Student: Our target is dCMP deaminase: MQAPSPTKLTRANSKRNDYISWDEYFMGLACLSAMRSKDPNTQVGACIVNSFNQIVGIGYNGFPRGCSDDVLPWGREGSSELDTKYMYVCHAEMNAILNINTANARGCKLYVSLFPCNNCCKMIIQSGITEVVYLDDKYHDSNMSIAARRMFDMAGVKYTRYQGKRESIVIRMSP

The starting binder is a 67-residue minibinder: GLSPRSQTILDIIQMFAEAGGEEDMRMVRLILANVRANNRRRHEALRQAMRDSPNPALREAYRIFFE

Modelled complex:
């Protein structure tokens, strides 16, 4: 006597269909990470994912640990370049790449809330990341963004704007 | 030898050091500062690897940032 075939799945014993997509999840994590940034003008977050959908690195823009957020300047303009944030701030992509918790980022995918600048593009390529998903590209026509796209194209790194259907993800932190 | 993770970071440092411009060297400084803040053992390993490197750009970066 053979064992019966498994019962077909019904609505009562099947998975739900309203869960968020992987892209929504990882871009949501990048955006949540950006909320940790103390930069008053620009908050950026980045999330690095391997081919198994495991998070291997995450970061947001800020000063190196041990450099006082209350002493170093956050302004974009000052009497000299030493009085601006640009001499001191580490970008979200740099922080995510430098804190990867595995041997390397080869074949990984980067989710970032703002399209990478040219220097972060160099780091992305050199780390072996092969795909970038970005949310915002507000500096699209800048020389830094043009250079980044040229380098990504030559290196074969795919870059795509986030295509998720949800405009927001709401996370309630109270019962 | 360096761990695979530290070798990847050294390769990134080398890329910027070979380019050698003002912004490239600022990137090296920021990378080294970040590693020092988060992993002092790795920072020391990178320092030694830069000092002893056959690559002249890495040796020059060593002189700039550690001497």

Where do they meet?

Tutor: Two binder helices cover a hydrophobic patch formed by the target's Met94, Leu98 and Met123, bordered by its polar Asn95, Asn119 and Lys122 and by loops carrying Arg65 and Ala103. Nothing here is measured in a lab: the structures are predicted, and each outcome is judged by computation. Every mutant is built on and compared with the reference, the best design so far.

Student: What happens with binder alanine 37 to histidine?

Tutor: It ranks lower. Ala37 rests against target Arg65 and hydrogen-bonds to it through the binder backbone. His37 bonds to that arginine's backbone and also touches target Gly66, but a ring may be awkward so near the loop.

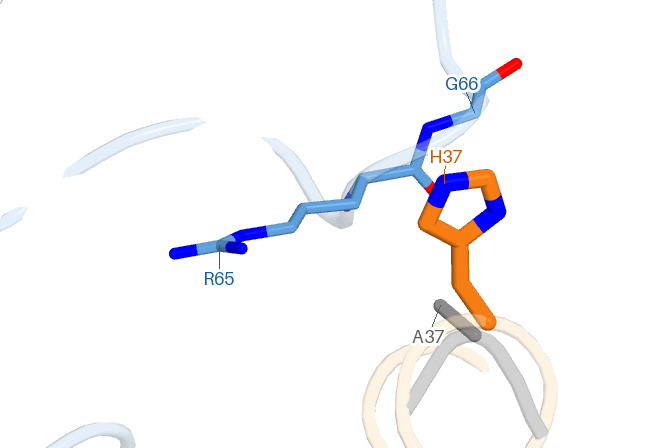
Alanine 37 to histidine beside target Arg65 and Gly66, with the old side chain gray, the new one orange and target residues blue. Here and below, any dashes link polar atoms that lie close in one sampled model; only those that persist from model to model count as bonds in the text.

Student: And methionine 27 to valine with asparagine 34 to phenylalanine?

Tutor: That gives a poorer predicted binder. Met27 reaches the target's Met94, Asn119 and Met123, while the shorter valine reaches only Asn119. Phe34 lies against target Leu98 and Asn99 but cannot keep asparagine's hydrogen bond to target Asn95. Either loss could be responsible.

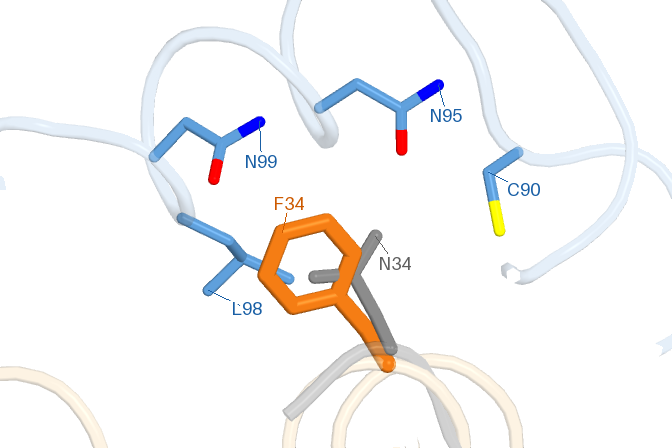
Asparagine 34 to phenylalanine among target Cys90, Asn95, Leu98 and Asn99.

Student: How about methionine 15 to arginine plus asparagine 38 to aspartate?

Tutor: This mutant ranks far lower. Met15 touches target Lys122 and Gln126; arginine keeps only Gln126, perhaps repelled by the lysine. Asp38 turns a hydrogen bond with target Arg65 into a salt bridge, which sounds favorable, but the two effects cannot be separated.

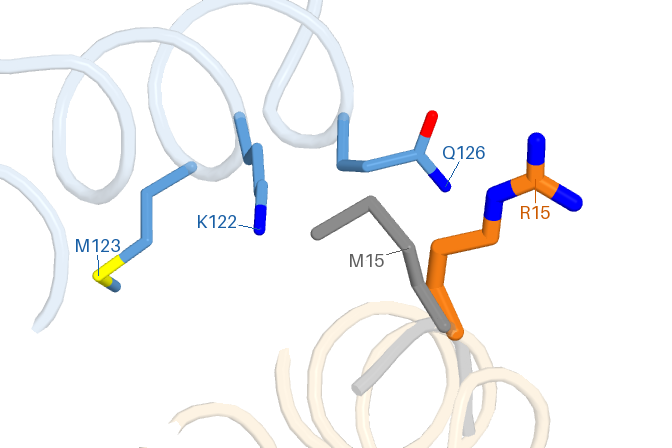
Methionine 15 to arginine near target Lys122, Met123 and Gln126.

Student: Glutamate 23 to aspartate?

Tutor: The ranking holds about level. Both acids hydrogen-bond to target Asn119, so the shorter one appears to do the same job.

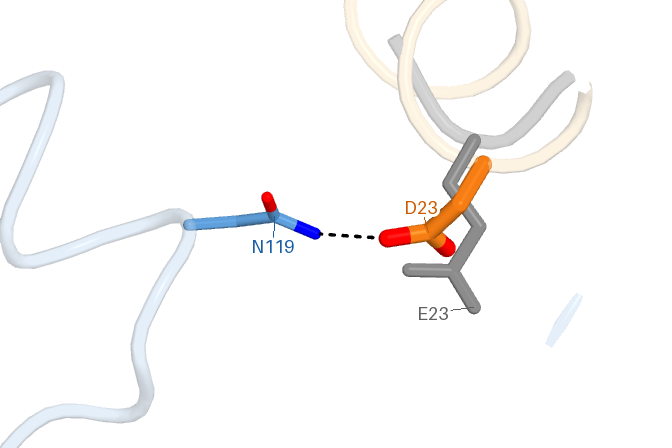
Glutamate 23 to aspartate beside target Asn119.

Student: What about aspartate 11 to histidine with methionine 27 to tyrosine?

Tutor: The pair ranks lower. Either residue at 11 only grazes target Gln126, and Tyr27 keeps methionine's three target partners, so the contacts don't explain the drop. A rigid ring might fit less well than a flexible chain.

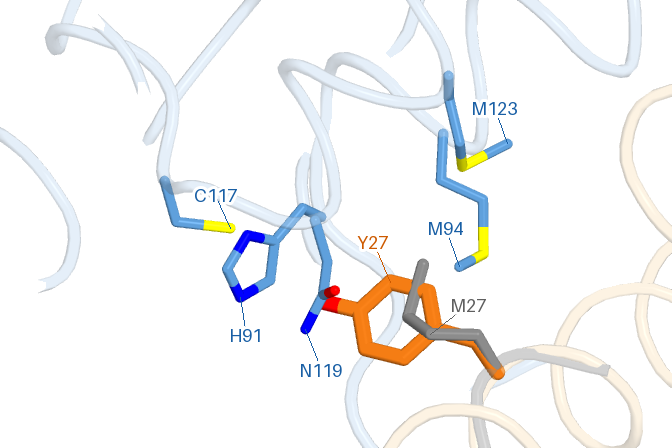
Methionine 27 to tyrosine among target His91, Met94, Cys117, Asn119 and Met123.

Student: Alanine 37 to glycine?

Tutor: It is a better predicted binder and becomes the reference. Glycine gives up the side-chain contact with target Arg65 but keeps the backbone hydrogen bond. Binder Thr8 gains contacts with target Ala103 and Asn104, yet it does so with His37 too, so that hardly explains the gain. Together, the two swaps suggest that less bulk suits this spot.

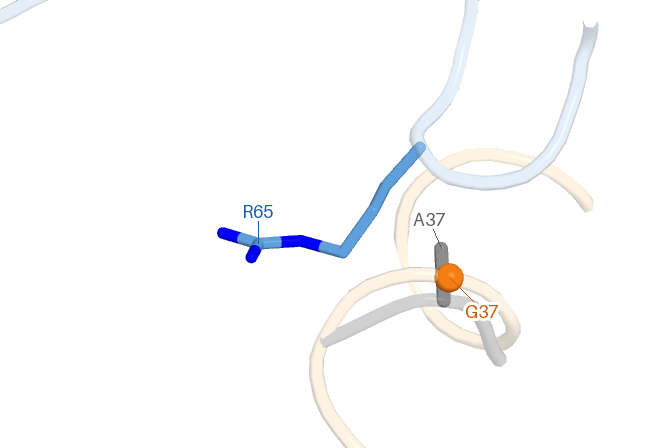
Alanine 37 to glycine next to target Arg65.

Student: What does proline 4 to glutamate do?

Tutor: It leaves the ranking essentially unchanged. Pro4 just brushes target Ala103, whereas glutamate settles against it and hydrogen-bonds to target Asn104. Extra contacts alone evidently need not help.

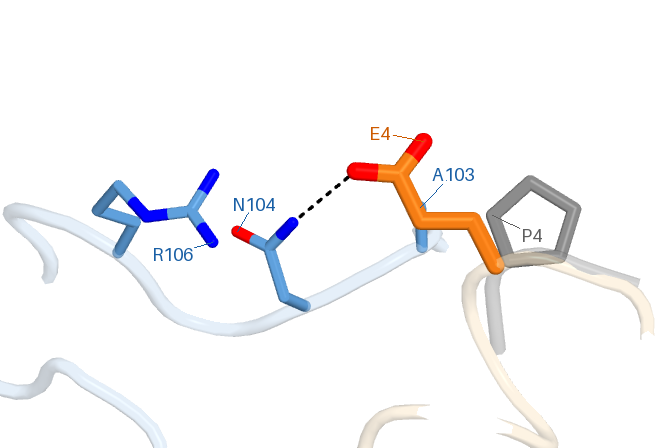
Proline 4 to glutamate near target Ala103, Asn104 and Arg106.

Student: And proline 4 to glutamate together with arginine 5 to histidine?

Tutor: This ranks higher, and the reference now carries both swaps along with Gly37. In the previous reference, Arg5 hydrogen-bonds to the backbone of target Ile100. His5 bonds instead to the backbones of target Ile97 and Leu98, still touching Ile100, and Glu4 now forms a salt bridge with target Arg106. Since Glu4 alone makes no difference, histidine probably supplies the gain, by itself or by helping the glutamate.

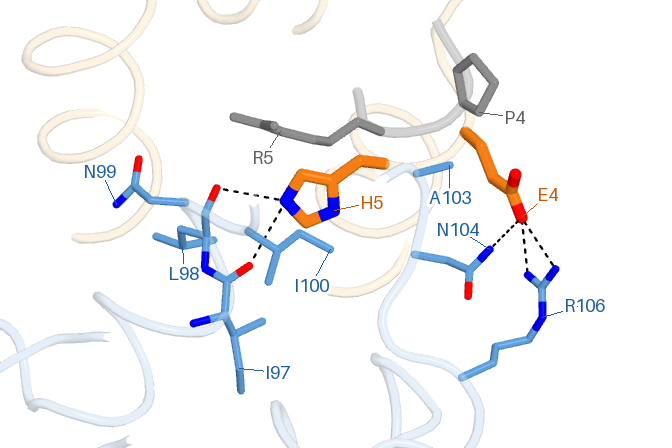
Arginine 5 to histidine and proline 4 to glutamate, with target Ile97, Leu98, Asn99, Ile100, Ala103, Asn104 and Arg106.

Student: How does asparagine 34 to lysine fare?

Tutor: It is a poorer predicted binder. Asn34 now hydrogen-bonds to both Asn95 and Asn99 of the target. Lysine keeps the first bond, loses the second and reaches target Cys90. Its charge may be unwelcome beside the hydrophobic patch.

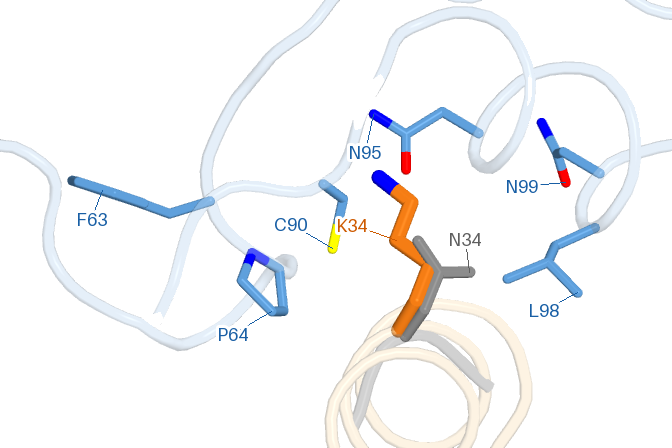
Asparagine 34 to lysine among target Phe63, Pro64, Cys90, Asn95, Leu98 and Asn99.

Student: Isoleucine 12 to valine and leucine 30 to valine?

Tutor: Together they rank far lower. Val12 retains target Met123 and Gln126. Val30 retains target Cys90 and Met94 but loses Tyr88, and binder Arg29 loses its bond to the backbone of target Met87. That points toward position 30, though both swaps trim hydrophobic bulk and neither is isolated.

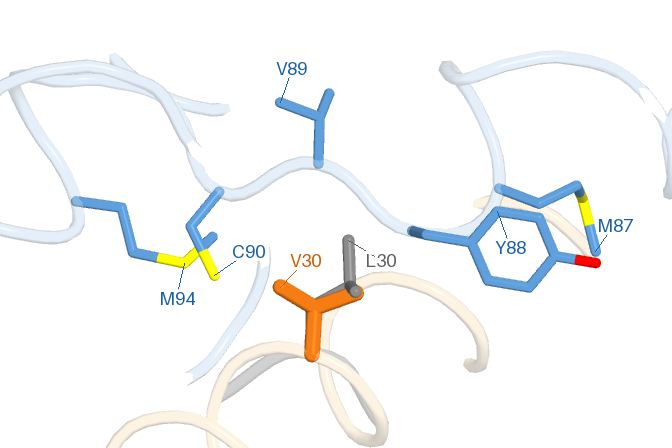
Leucine 30 to valine near target Met87, Tyr88, Val89, Cys90 and Met94.

Student: What of glutamate 23 to asparagine with asparagine 34 to glutamine?

Tutor: The mutant ranks about the same. Asn23 loses the hydrogen bond to target Asn119. Gln34 keeps the one to target Asn95 and trades target Asn99 for the backbone of target Arg65. A neutral amide seems acceptable at 34, although a gain and a loss could be cancelling.

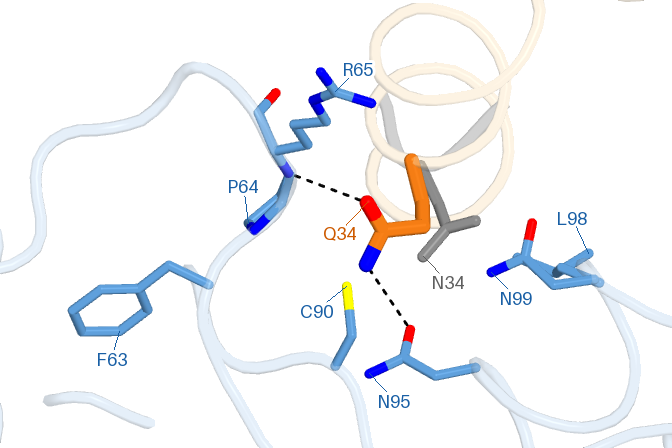
Asparagine 34 to glutamine with target Phe63, Pro64, Arg65, Cys90, Asn95, Leu98 and Asn99.

Student: Phenylalanine 16 to glutamate?

Tutor: Predicted binding is far poorer. The ring lies against the target's Asn119, Lys122 and Met123, while glutamate offers only a salt bridge to Lys122. An ion pair apparently cannot replace that broad nonpolar cover.

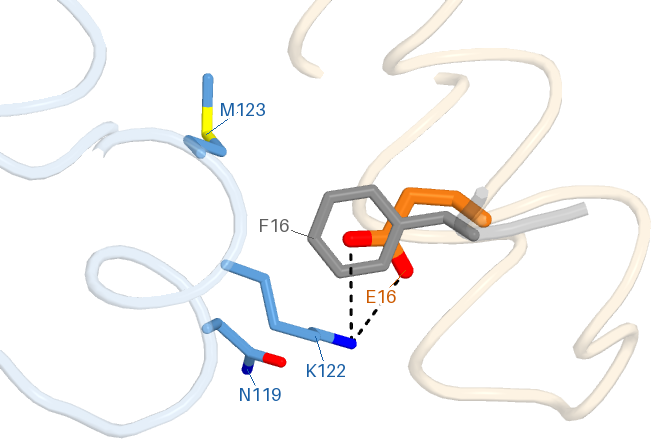
Phenylalanine 16 to glutamate beside target Asn119, Lys122 and Met123.

Student: And histidine 5 to serine plus arginine 26 to valine?

Tutor: That ranks lower. Ser5 keeps a backbone bond to target Ala103 but loses the target's Ile97, Leu98 and Ile100. Val26 still touches target Met87 but cannot form arginine's salt bridge with target Glu81. Both swaps remove polar links, so either may contribute.

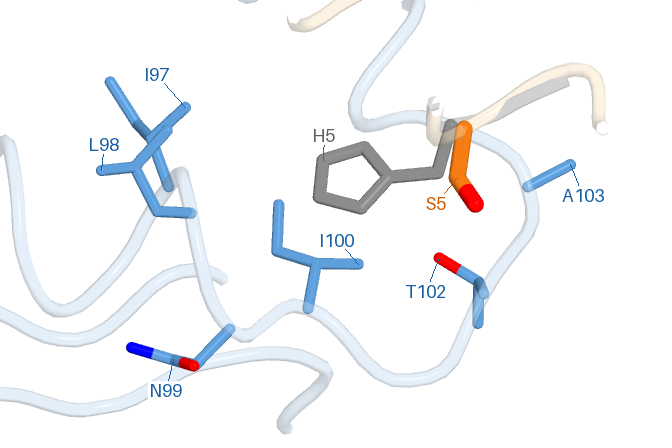
Histidine 5 to serine near target Ile97, Leu98, Asn99, Ile100, Thr102 and Ala103.

Student: Glutamate 22 to alanine?

Tutor: There is no real change in rank. Glu22 sits near the like-charged target Glu81, and alanine makes no lasting contact. Any repulsion it relieves is presumably weak.

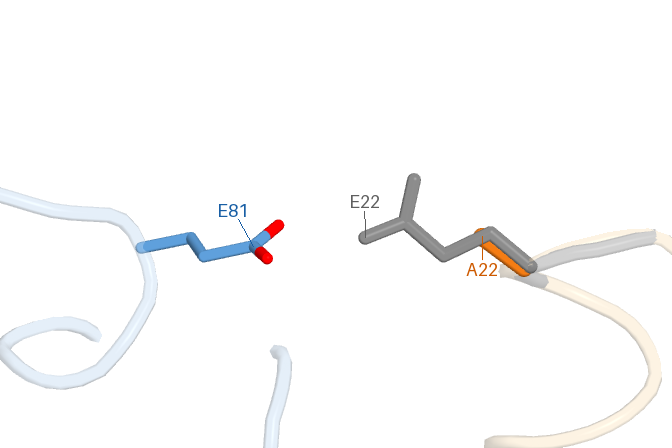
Glutamate 22 to alanine near target Glu81.

Student: Aspartate 11 to asparagine?

Tutor: It ranks alongside the reference. Both side chains merely skim target Gln126, so the charge seems unimportant here.

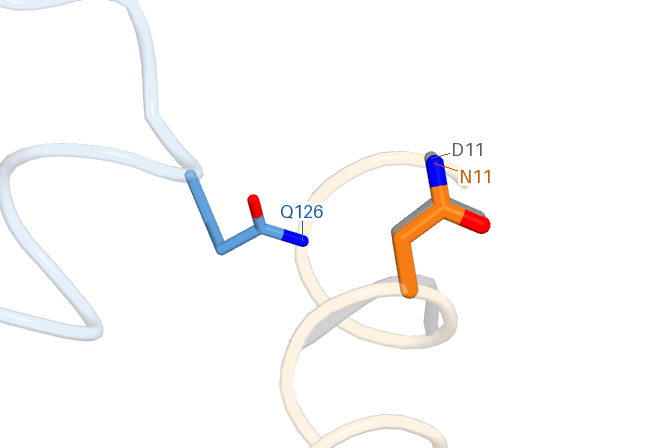
Aspartate 11 to asparagine beside target Gln126.

Student: What about isoleucine 12 to proline?

Tutor: This is a much poorer predicted binder. Isoleucine nestles against target Met123 and Gln126, which proline scarcely reaches. Binder His5 also loses its bonds to target Ile97 and Leu98. Proline lacks the backbone NH a helix needs, so it may distort the first helix.

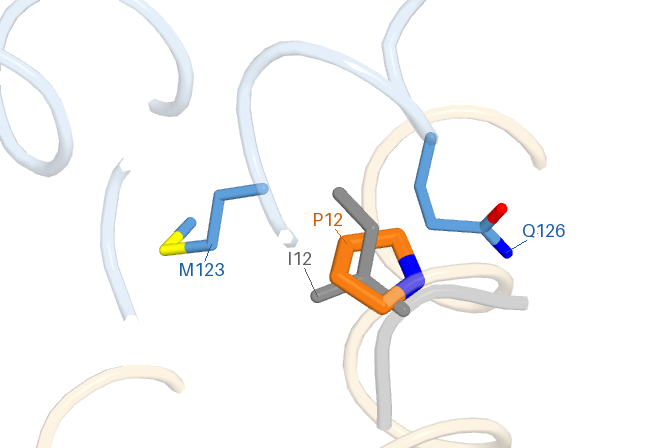
Isoleucine 12 to proline near target Met123 and Gln126.

Student: Which design is best overall?

Tutor: The one carrying Glu4, His5 and Gly37, which ranks far higher than the start and has a confidently predicted interface: GLSEHSQTILDIIQMFAEAGGEEDMRMVRLILANVRGNNRRRHEALRQAMRDSPNPALREAYRIFFE

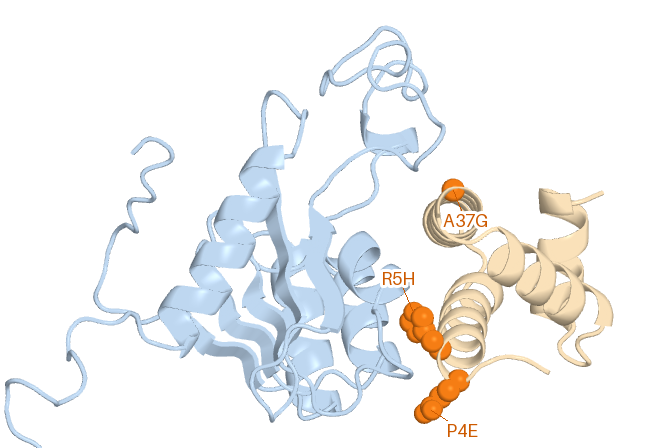
The whole final complex, target pale blue and binder pale orange, with side chains that differ from the start as orange spheres.

Student: So what does this target want from a binder?

Tutor: The predictions favor a hydrophobic core of binder Ile12, Phe16, Met27, Leu30 and Ile31 over the target's Met94, Leu98 and Met123, with Met15 alongside. Support is clearest for 12 and 16; positions 15, 27 and 30 change only in pairs, and 31 is untested. Around that core, they favor histidine at 5 to bond with the target backbone, accompanied by Glu4, a neutral amide at 34 facing target Asn95, and glycine at 37 beside target Arg65. Binder positions 11, 22 and 23 look more forgiving. The predictions argue against proline at 12, an acid at 16, lysine at 34, bulk at 37 and, less certainly, shortening the core side chains.